Antibody substitutions against a cyanobacterial SCP-like extracellular protein

Target sequence: MLASHNRYRTELNLPPLRWSDQLAQNAQGWANELAARGGRRLVHSQGTGEGENLWMGTSGYFSYDDMVAGWGDEKRHFRPGTFPNVSTTGNWADVGHYTQIIWRDTTHVGCALSTAGGNDILVCRYSPPGNYYGRRVY

Starting antibody Fv: VH: QVQLVQSGAEVKKPGASVKVSCKASGYTFTYLAIHWVRQAPGQGLEWMGWIVPEDGTPNYAQKVQGRVTMTADTSTSTAYMDLRSLRSDDTAVYYCARQDDRYGLSVWGQGTTVTVSS VL: DIVMTQTPLSLSVTPGQPASISCKSSQSVLGYLGSTLLYWYLQKPGQPPQLLIYEGSNRFSGVPDRFSGSGSGTDFTLKISRVEAEDVGIYYCMQWLTASMTFGQGTKVEIK

A model of the two together, with the target as the first chain:
Amino acid sequence: MLASHNRYRTELNLPPLRWSDQLAQNAQGWANELAARGGRRLVHSQGTGEGENLWMGTSGYFSYDDMVAGWGDEKRHFRPGTFPNVSTTGNWADVGHYTQIIWRDTTHVGCALSTAGGNDILVCRYSPPGNYYGRRVY
Amino acid sequence: QVQLVQSGAEVKKPGASVKVSCKASGYTFTYLAIHWVRQAPGQGLEWMGWIVPEDGTPNYAQKVQGRVTMTADTSTSTAYMDLRSLRSDDTAVYYCARQDDRYGLSVWGQGTTVTVSS
Amino acid sequence: DIVMTQTPLSLSVTPGQPASISCKSSQSVLGYLGSTLLYWYLQKPGQPPQLLIYEGSNRFSGVPDRFSGSGSGTDFTLKISRVEAEDVGIYYCMQWLTASMTFGQGTKVEIK
Repeated sequence: MLASHNRYRTELNLPPLRWSDQLAQNAQGWANELAARGGRRLVHSQGTGEGENLWMGTSGYFSYDDMVAGWGDEKRHFRPGTFPNVSTTGNWADVGHYTQIIWRDTTHVGCALSTAGGNDILVCRYSPPGNYYGRRVY
Repeated sequence: QVQLVQSGAEVKKPGASVKVSCKASGYTFTYLAIHWVRQAPGQGLEWMGWIVPEDGTPNYAQKVQGRVTMTADTSTSTAYMDLRSLRSDDTAVYYCARQDDRYGLSVWGQGTTVTVSS
Repeated sequence: DIVMTQTPLSLSVTPGQPASISCKSSQSVLGYLGSTLLYWYLQKPGQPPQLLIYEGSNRFSGVPDRFSGSGSGTDFTLKISRVEAEDVGIYYCMQWLTASMTFGQGTKVEIK
């Protein structure tokens, strides 16, 4: 997971993210909560002060690299610039997972997986959080 | 200490322009947007827009679009708001405020009173 | 733009009693990543606004614990558990869901 994140950052000459066990533990807590809810819907946590990317798909069909690539593939619609004017689609949410991965000021990531309802659920947490208006992504 | 210190009060006639300055200190000016918010006498707060010093790209409120220019000079750590074609309803206190990401507008200047009268 | 509507517009409070201010948004201010993008400011007489509450319910540094924010979606409340003389001023809610911030009309709080 860390290497997959850092591939996107390295191609932009950004400092690599470092792994945080605390962020991974926090991510595990939320992944377990989503699993307890049935594992059928992605819902963002609230009030954590951390950035968050969520992924869900059929259990056993996707590698961690596949999951992070699901977020990273949003770069096809990414336009470098100042948030929120960073998507060729006119909606920053279409690139928001990717912009968090390459957020210049984010230094740490931690991720965790859970499985429920026939789905794998990946939660990644980021600190400092990204995707603020009026900031360049990088 | 983070501070935003604004230029002094202005008295202008209708049709004139005013340029208000906002000098920042105590942090790295380049990366955080400066917002402008005004308050007419006895009225509430009205957001006017922001300027990102790093790339010079502003974002303006629709009500003032076309009459306002927001700029930043990174060499002096100073943001500027230039409002043209002044009208009497532009009479207000003009505040600059620093964007602090998660916290929104956490640091404010002291305000600059602009009076537009004939 | 998202319209922010405060009630009441004016509030006269006996010292030591609670106060409550409502803020309603014309649409949800829940951000894509789950943050409630709702802020509360106090403007004391003759002063610039100061931040009280960020992201719906978090007190900013140095804000007394008698201030609390709550609510979700479109309905938000600022409560002052015991109003003090220094709490006099105009309270504003503000949304930052979009790049264009908007403020409520303000609620003037006075001591009677």

The target is an SCP-like extracellular protein from Cyanophyceae, or one domain of it, and the site consists mostly of loops. The heavy chain meets target Y132 through R136, along with G49, T82 and R104. The light chain meets target H44, P84, W92, A93 and Y133. Numbering runs sequentially along each chain rather than by an antibody scheme.

Every structure and outcome here is a computed prediction, and none rests on a binding measurement. Each variant is made from and compared with the reference, the best design so far, which at first is the starting Fv.

1. Heavy-chain L32 in CDR-H1 rests against target R135, and light-chain L33 in CDR-L1 against target H44. What happens with heavy-chain L32->Y and light-chain L33->G together? Result: Predicted affinity falls sharply. The variant cannot be placed reliably on the target, so its contacts are unknown. One substitution adds bulk and the other removes it, and this pair alone cannot show which is responsible.

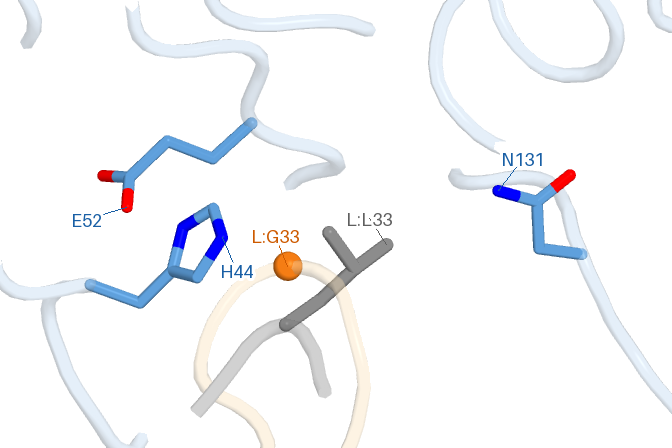
Light-chain L33->G is shown near target H44, E52 and N131, with the old side chain in gray, the new residue in orange and target residues in blue. These views use one predicted model apiece and draw its polar contacts as dashes; only those that persist from model to model count as bonds in the text.

2. What does light-chain L33->G do alone, removing the side chain that lies against target H44? Result: Predicted affinity is essentially unchanged, and the reference stays. The glycine only grazes target H44, S45 and E52. The leucine therefore seems dispensable, which points to heavy-chain L32->Y as the problem in variant 1, perhaps because tyrosine is too large beside target R135.

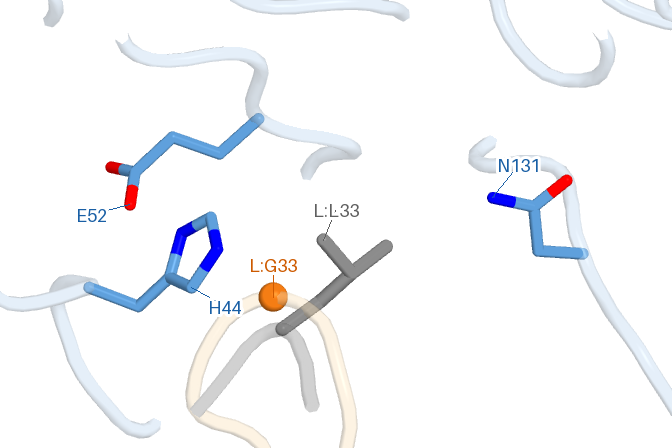
Light-chain L33->G is shown with target H44, E52 and N131.

3. Light-chain G34 in CDR-L1 skims target H44 through G47. How does G34->T fare? Result: It underperforms in silico, with no dependable binding geometry. A branched side chain may crowd the target loop, or CDR-L1 may need the backbone freedom of glycine.

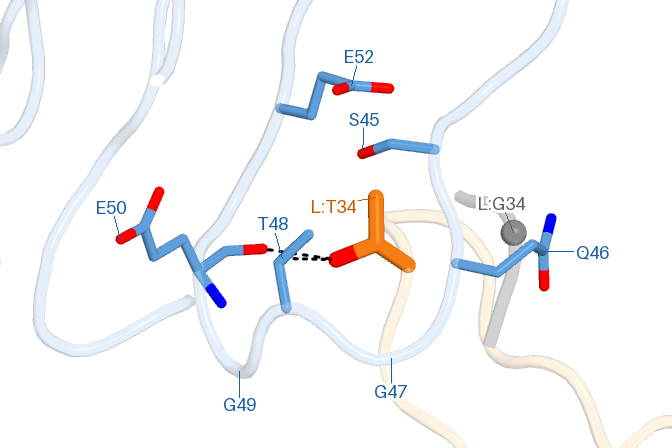
Light-chain G34->T appears beside target S45 through E50 and E52.

4. Heavy-chain R102 in CDR-H3 lies against target G49 and Y132. What follows when R102->H is paired with light-chain G34->S, at the glycine skimming target H44 through G47? Result: The pair is predicted to destabilize the complex greatly, and the new contacts are uncertain. Histidine lacks the reach and dependable charge of arginine, while serine restricts the backbone more than glycine. Either could matter.

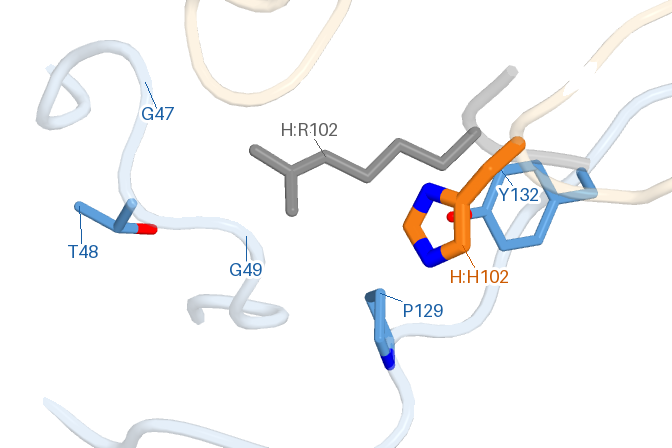
Heavy-chain R102->H is drawn with target G47, T48, G49, P129 and Y132.

5. Heavy-chain W50 in CDR-H2 covers target G134. What is the effect of W50->Y? Result: Predicted affinity falls steeply, and no trustworthy arrangement of the complex emerges. Glycine leaves its backbone accessible to a flat ring, and the broad indole of tryptophan probably covers it better than the single ring of tyrosine.

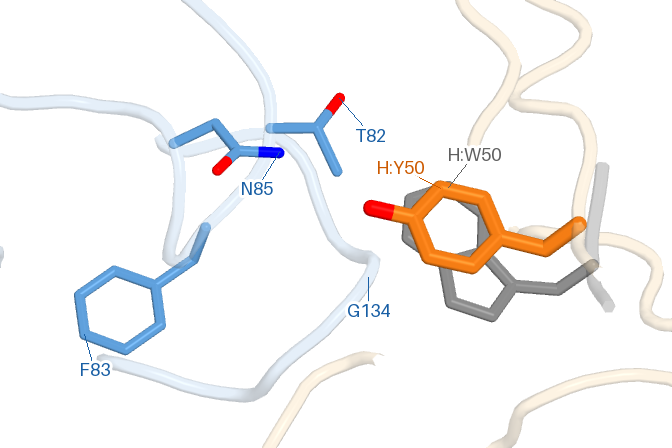
Heavy-chain W50->Y is shown near target T82, F83, N85 and G134.

6. Heavy-chain D101 in CDR-H3 contacts target Y132 and forms a salt bridge with target R135, while light-chain W96 in CDR-L3 leans on target Y133. How do heavy-chain D101->L and light-chain W96->V perform together? Result: The variant underperforms in silico by a wide margin, and its placement is unresolved. It gives up both a negative charge and a large aromatic surface, whose costs cannot be separated here.

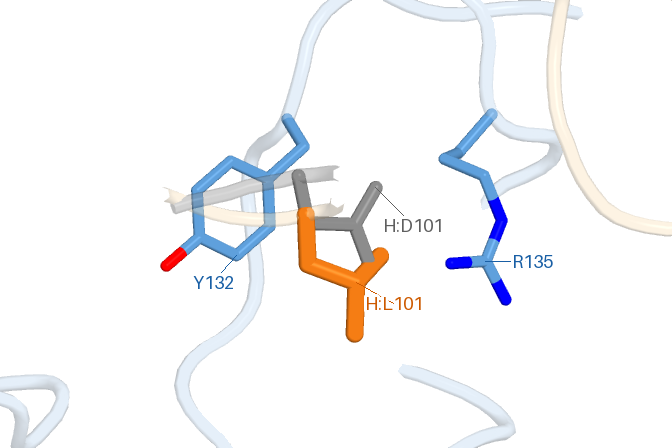
Heavy-chain D101->L is overlaid on the reference pose beside target Y132 and R135.

7. Light-chain W96 lies against target Y133, and the backbone of light-chain L97 hydrogen-bonds to the same residue. What do W96->F and L97->A do? Result: Predicted affinity falls, with no clear picture of the new interface. Phenylalanine offers less ring surface, whereas alanine could in principle keep a backbone bond, but this variant isolates neither substitution.

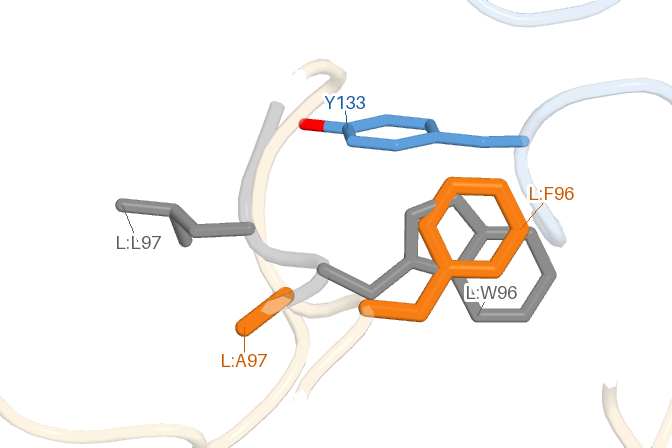
Light-chain W96->F and L97->A are shown with target Y133.

8. Light-chain L30 in CDR-L1 makes only glancing contact with target Q46. What comes of L30->N? Result: It is predicted to destabilize the complex severely, and the binding geometry is uncertain. So slight a contact does not explain the loss. Possibly the hydrophobic leucine supports the shape of CDR-L1 in a way that polar asparagine cannot.

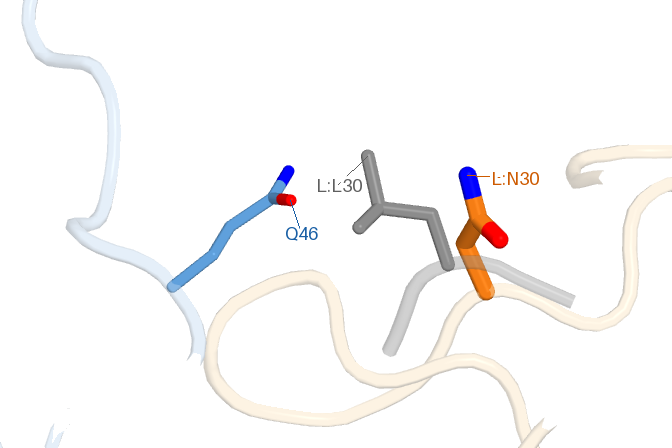
Light-chain L30->N appears next to target Q46.

9. Heavy-chain E54 in CDR-H2 forms a salt bridge with target R104 and rests on target R136. Heavy-chain Q99 in CDR-H3 hydrogen-bonds to the backbone of target Y133. What happens with E54->W and Q99->N? Result: There is a large fall in predicted affinity, and no reliable contacts can be assigned. Tryptophan cannot form the salt bridge, and asparagine, one carbon shorter than glutamine, may not reach the target backbone.

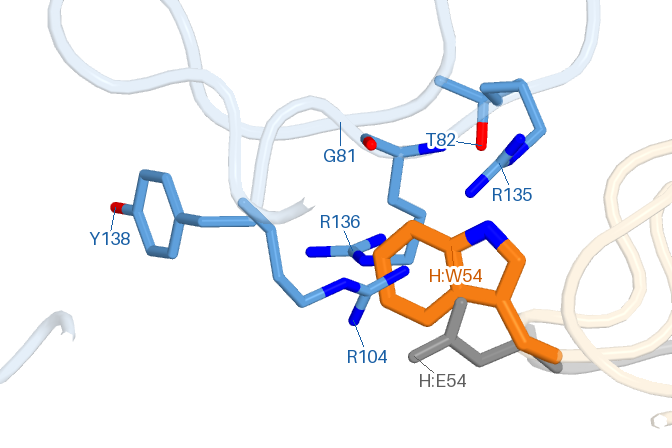
Heavy-chain E54->W is overlaid on the reference pose near target T82, R104, R135 and R136.

10. How does heavy-chain E54->W fare alone, replacing the glutamate beside target R104 and R136? Result: It also underperforms heavily in silico, again without a settled position on the target. This substitution is enough for a large loss, probably because a bulky neutral ring suits two arginines poorly. The separate effect of heavy-chain Q99->N remains unknown.

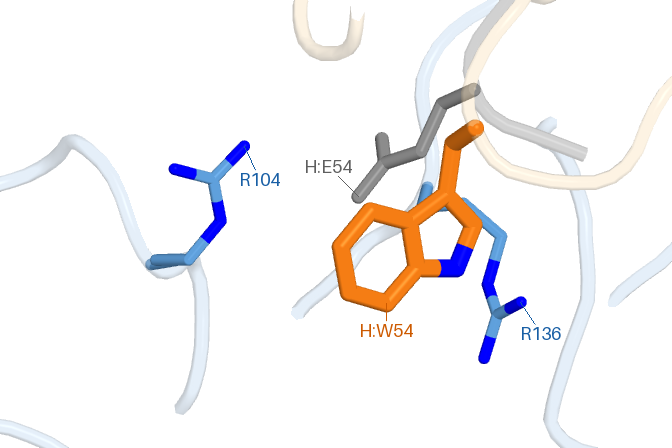
Heavy-chain E54->W is shown with target R104 and R136.

11. Heavy-chain D101 touches target Y132 and pairs with R135, and light-chain W96 contacts target Y133. What if heavy-chain D101->M accompanies light-chain W96->V? Result: Predicted affinity falls far below that of the reference, and the interface is poorly defined. Methionine is more flexible than leucine but equally uncharged. Because variants 6 and 11 share the valine, neither proves that losing the aspartate is the cause.

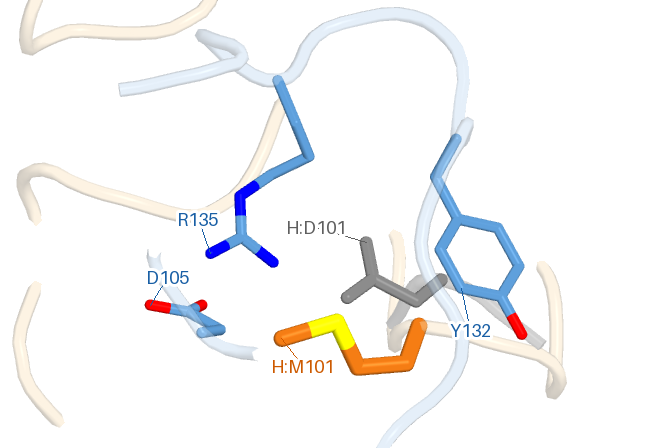
Heavy-chain D101->M is overlaid on the reference pose near target D105, Y132 and R135.

12. Light-chain Y32 in CDR-L1 sits against target W92 and A93, and its backbone hydrogen-bonds to target H44. What does Y32->L do? Result: The substitution is predicted to destabilize the complex. Where the leucine sits is unclear, but it plausibly matches the target tryptophan less well than an aromatic ring does.

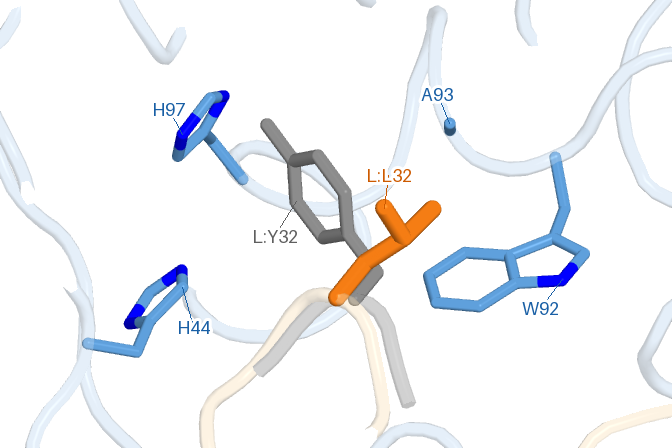
Light-chain Y32->L is drawn with target H44, W92, A93 and H97.

13. Light-chain L33 touches target H44, while light-chain S35, also in CDR-L1, has no consistent target contact. How do L33->G and S35->R perform together? Result: Predicted affinity rises, and this variant becomes the reference. Light-chain R35 hydrogen-bonds to the backbone of target G130 and to target Y132, against which it also packs. Light-chain G33 only brushes target H44, S45 and E52, and heavy-chain R102 loses its packing against target Y132. Since L33->G alone is neutral, the gain probably comes from the long reach and hydrogen-bond donors of arginine, though the glycine may help accommodate it.

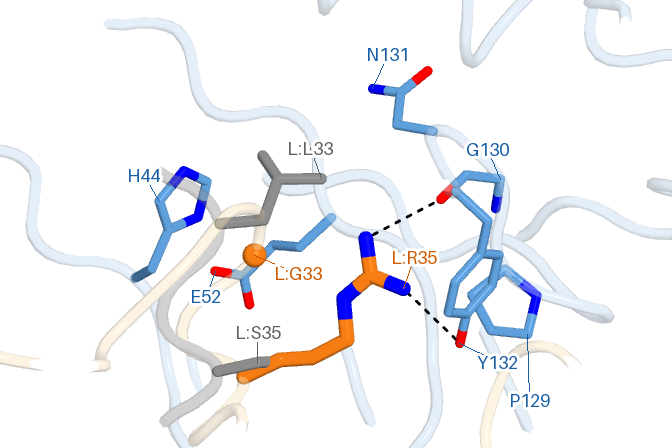
Light-chain L33->G and S35->R are shown with target H44, E52 and P129 through Y132.

14. Light-chain T36 in CDR-L1 lightly touches target Q46. What is the effect of T36->I? Result: The variant outperforms the reference in silico and replaces it. The isoleucine packs against target G47, and light-chain Y32 gains a hydrogen bond to target Q100. A larger, nonpolar side chain with the same branching may settle the loop in a way that also helps position the tyrosine.

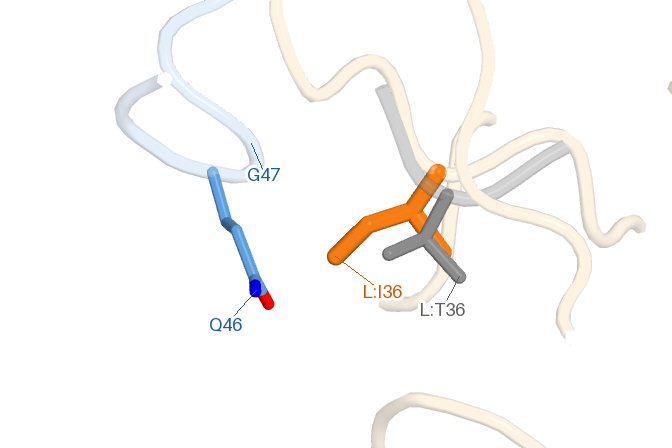
Light-chain T36->I appears beside target Q46 and G47.

15. Light-chain Y32 now hydrogen-bonds to target N53, Q100 and the backbone of E52, and packs against target W92, Q100 and N131. What follows from Y32->G? Result: Predicted affinity falls sharply, so the tyrosine stays. The glycine keeps only a faint contact with target W92, and target R104 loses both its packing with heavy-chain Y31 and its salt bridge with heavy-chain E54. These losses in the other chain suggest that the tyrosine helps seat the whole Fv.

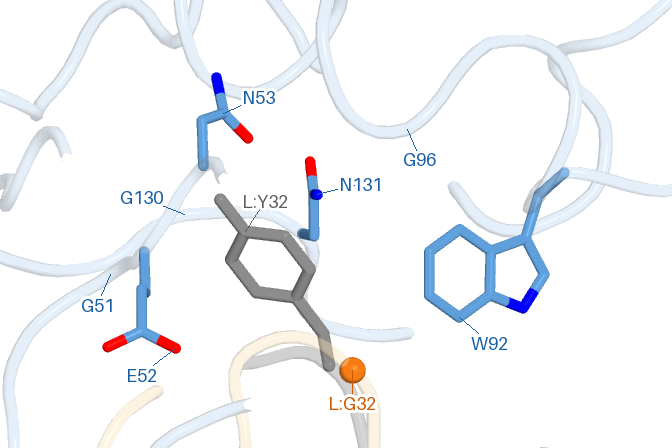
Light-chain Y32->G is shown among target G51, E52, N53, W92 and N131.

16. Light-chain L97 hydrogen-bonds through its backbone to target Y133. How does L97->A fare with light-chain W96 in place? Result: It is predicted to stabilize the complex and is carried forward. Alanine keeps the backbone bond, light-chain A99 shifts its packing from target Y133 to P84, and heavy-chain D101 no longer lies close to the like-charged target D105. The smaller side chain may permit a more comfortable fit. This also casts suspicion on light-chain W96->F in variant 7, although the reference differs there.

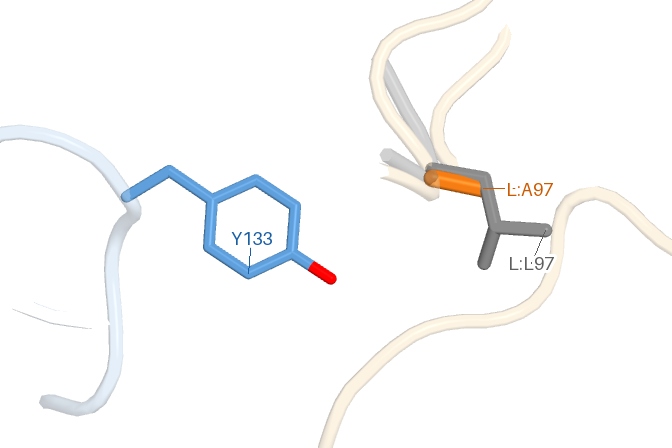
Light-chain L97->A is drawn beside target Y133.

Variant 16 is the best overall. It carries light-chain L33->G, S35->R, T36->I and L97->A with an unchanged heavy chain, and it far outperforms the starting Fv in silico.

Final sequence: VH: QVQLVQSGAEVKKPGASVKVSCKASGYTFTYLAIHWVRQAPGQGLEWMGWIVPEDGTPNYAQKVQGRVTMTADTSTSTAYMDLRSLRSDDTAVYYCARQDDRYGLSVWGQGTTVTVSS VL: DIVMTQTPLSLSVTPGQPASISCKSSQSVLGYGGRILLYWYLQKPGQPPQLLIYEGSNRFSGVPDRFSGSGSGTDFTLKISRVEAEDVGIYYCMQWATASMTFGQGTKVEIK

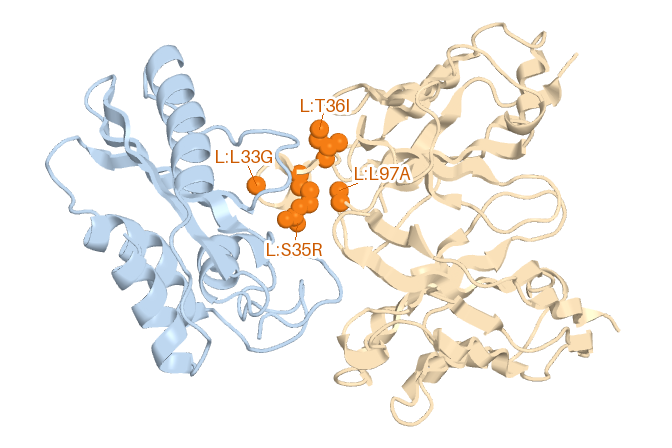
The whole final complex is shown with the target in pale blue, the binder in pale orange and side chains that differ from the start as orange spheres.

In the heavy chain, the predictions favor acidic side chains facing the target's arginines: E54 for target R104, D55 for target R136 and D101 for target R135. Of these, only E54 is tested alone. They also favor the broad ring of heavy-chain W50 over target G134 and, by inference, the moderate size of heavy-chain L32 beside target R135. Heavy-chain Q99 bonds to the backbone of target Y133, and heavy-chain R102 again meets target Y132 in the final model, though neither contribution is isolated.

In the light chain, the predictions favor tyrosine at 32, offering a ring to target W92 and hydrogen bonds to target E52, N53 and Q100, and arginine at 35, reaching the backbone of target G130 and N131. Nonpolar residues suit light-chain 30 and 36, although the contact of I36 with target G47 is not evident in the final model. Glycine suits light-chain 34 and is tolerated at 33. Tryptophan appears preferable at light-chain 96, against target Y132 and Y133, while a small alanine suits 97, where the backbone makes the bond.

The predictions argue against replacing the acids with hydrophobic residues, shrinking the interface aromatics, or adding bulk at heavy-chain 32 or light-chain 34. They also caution against treating a residue with little target contact, such as light-chain L30, as free to change.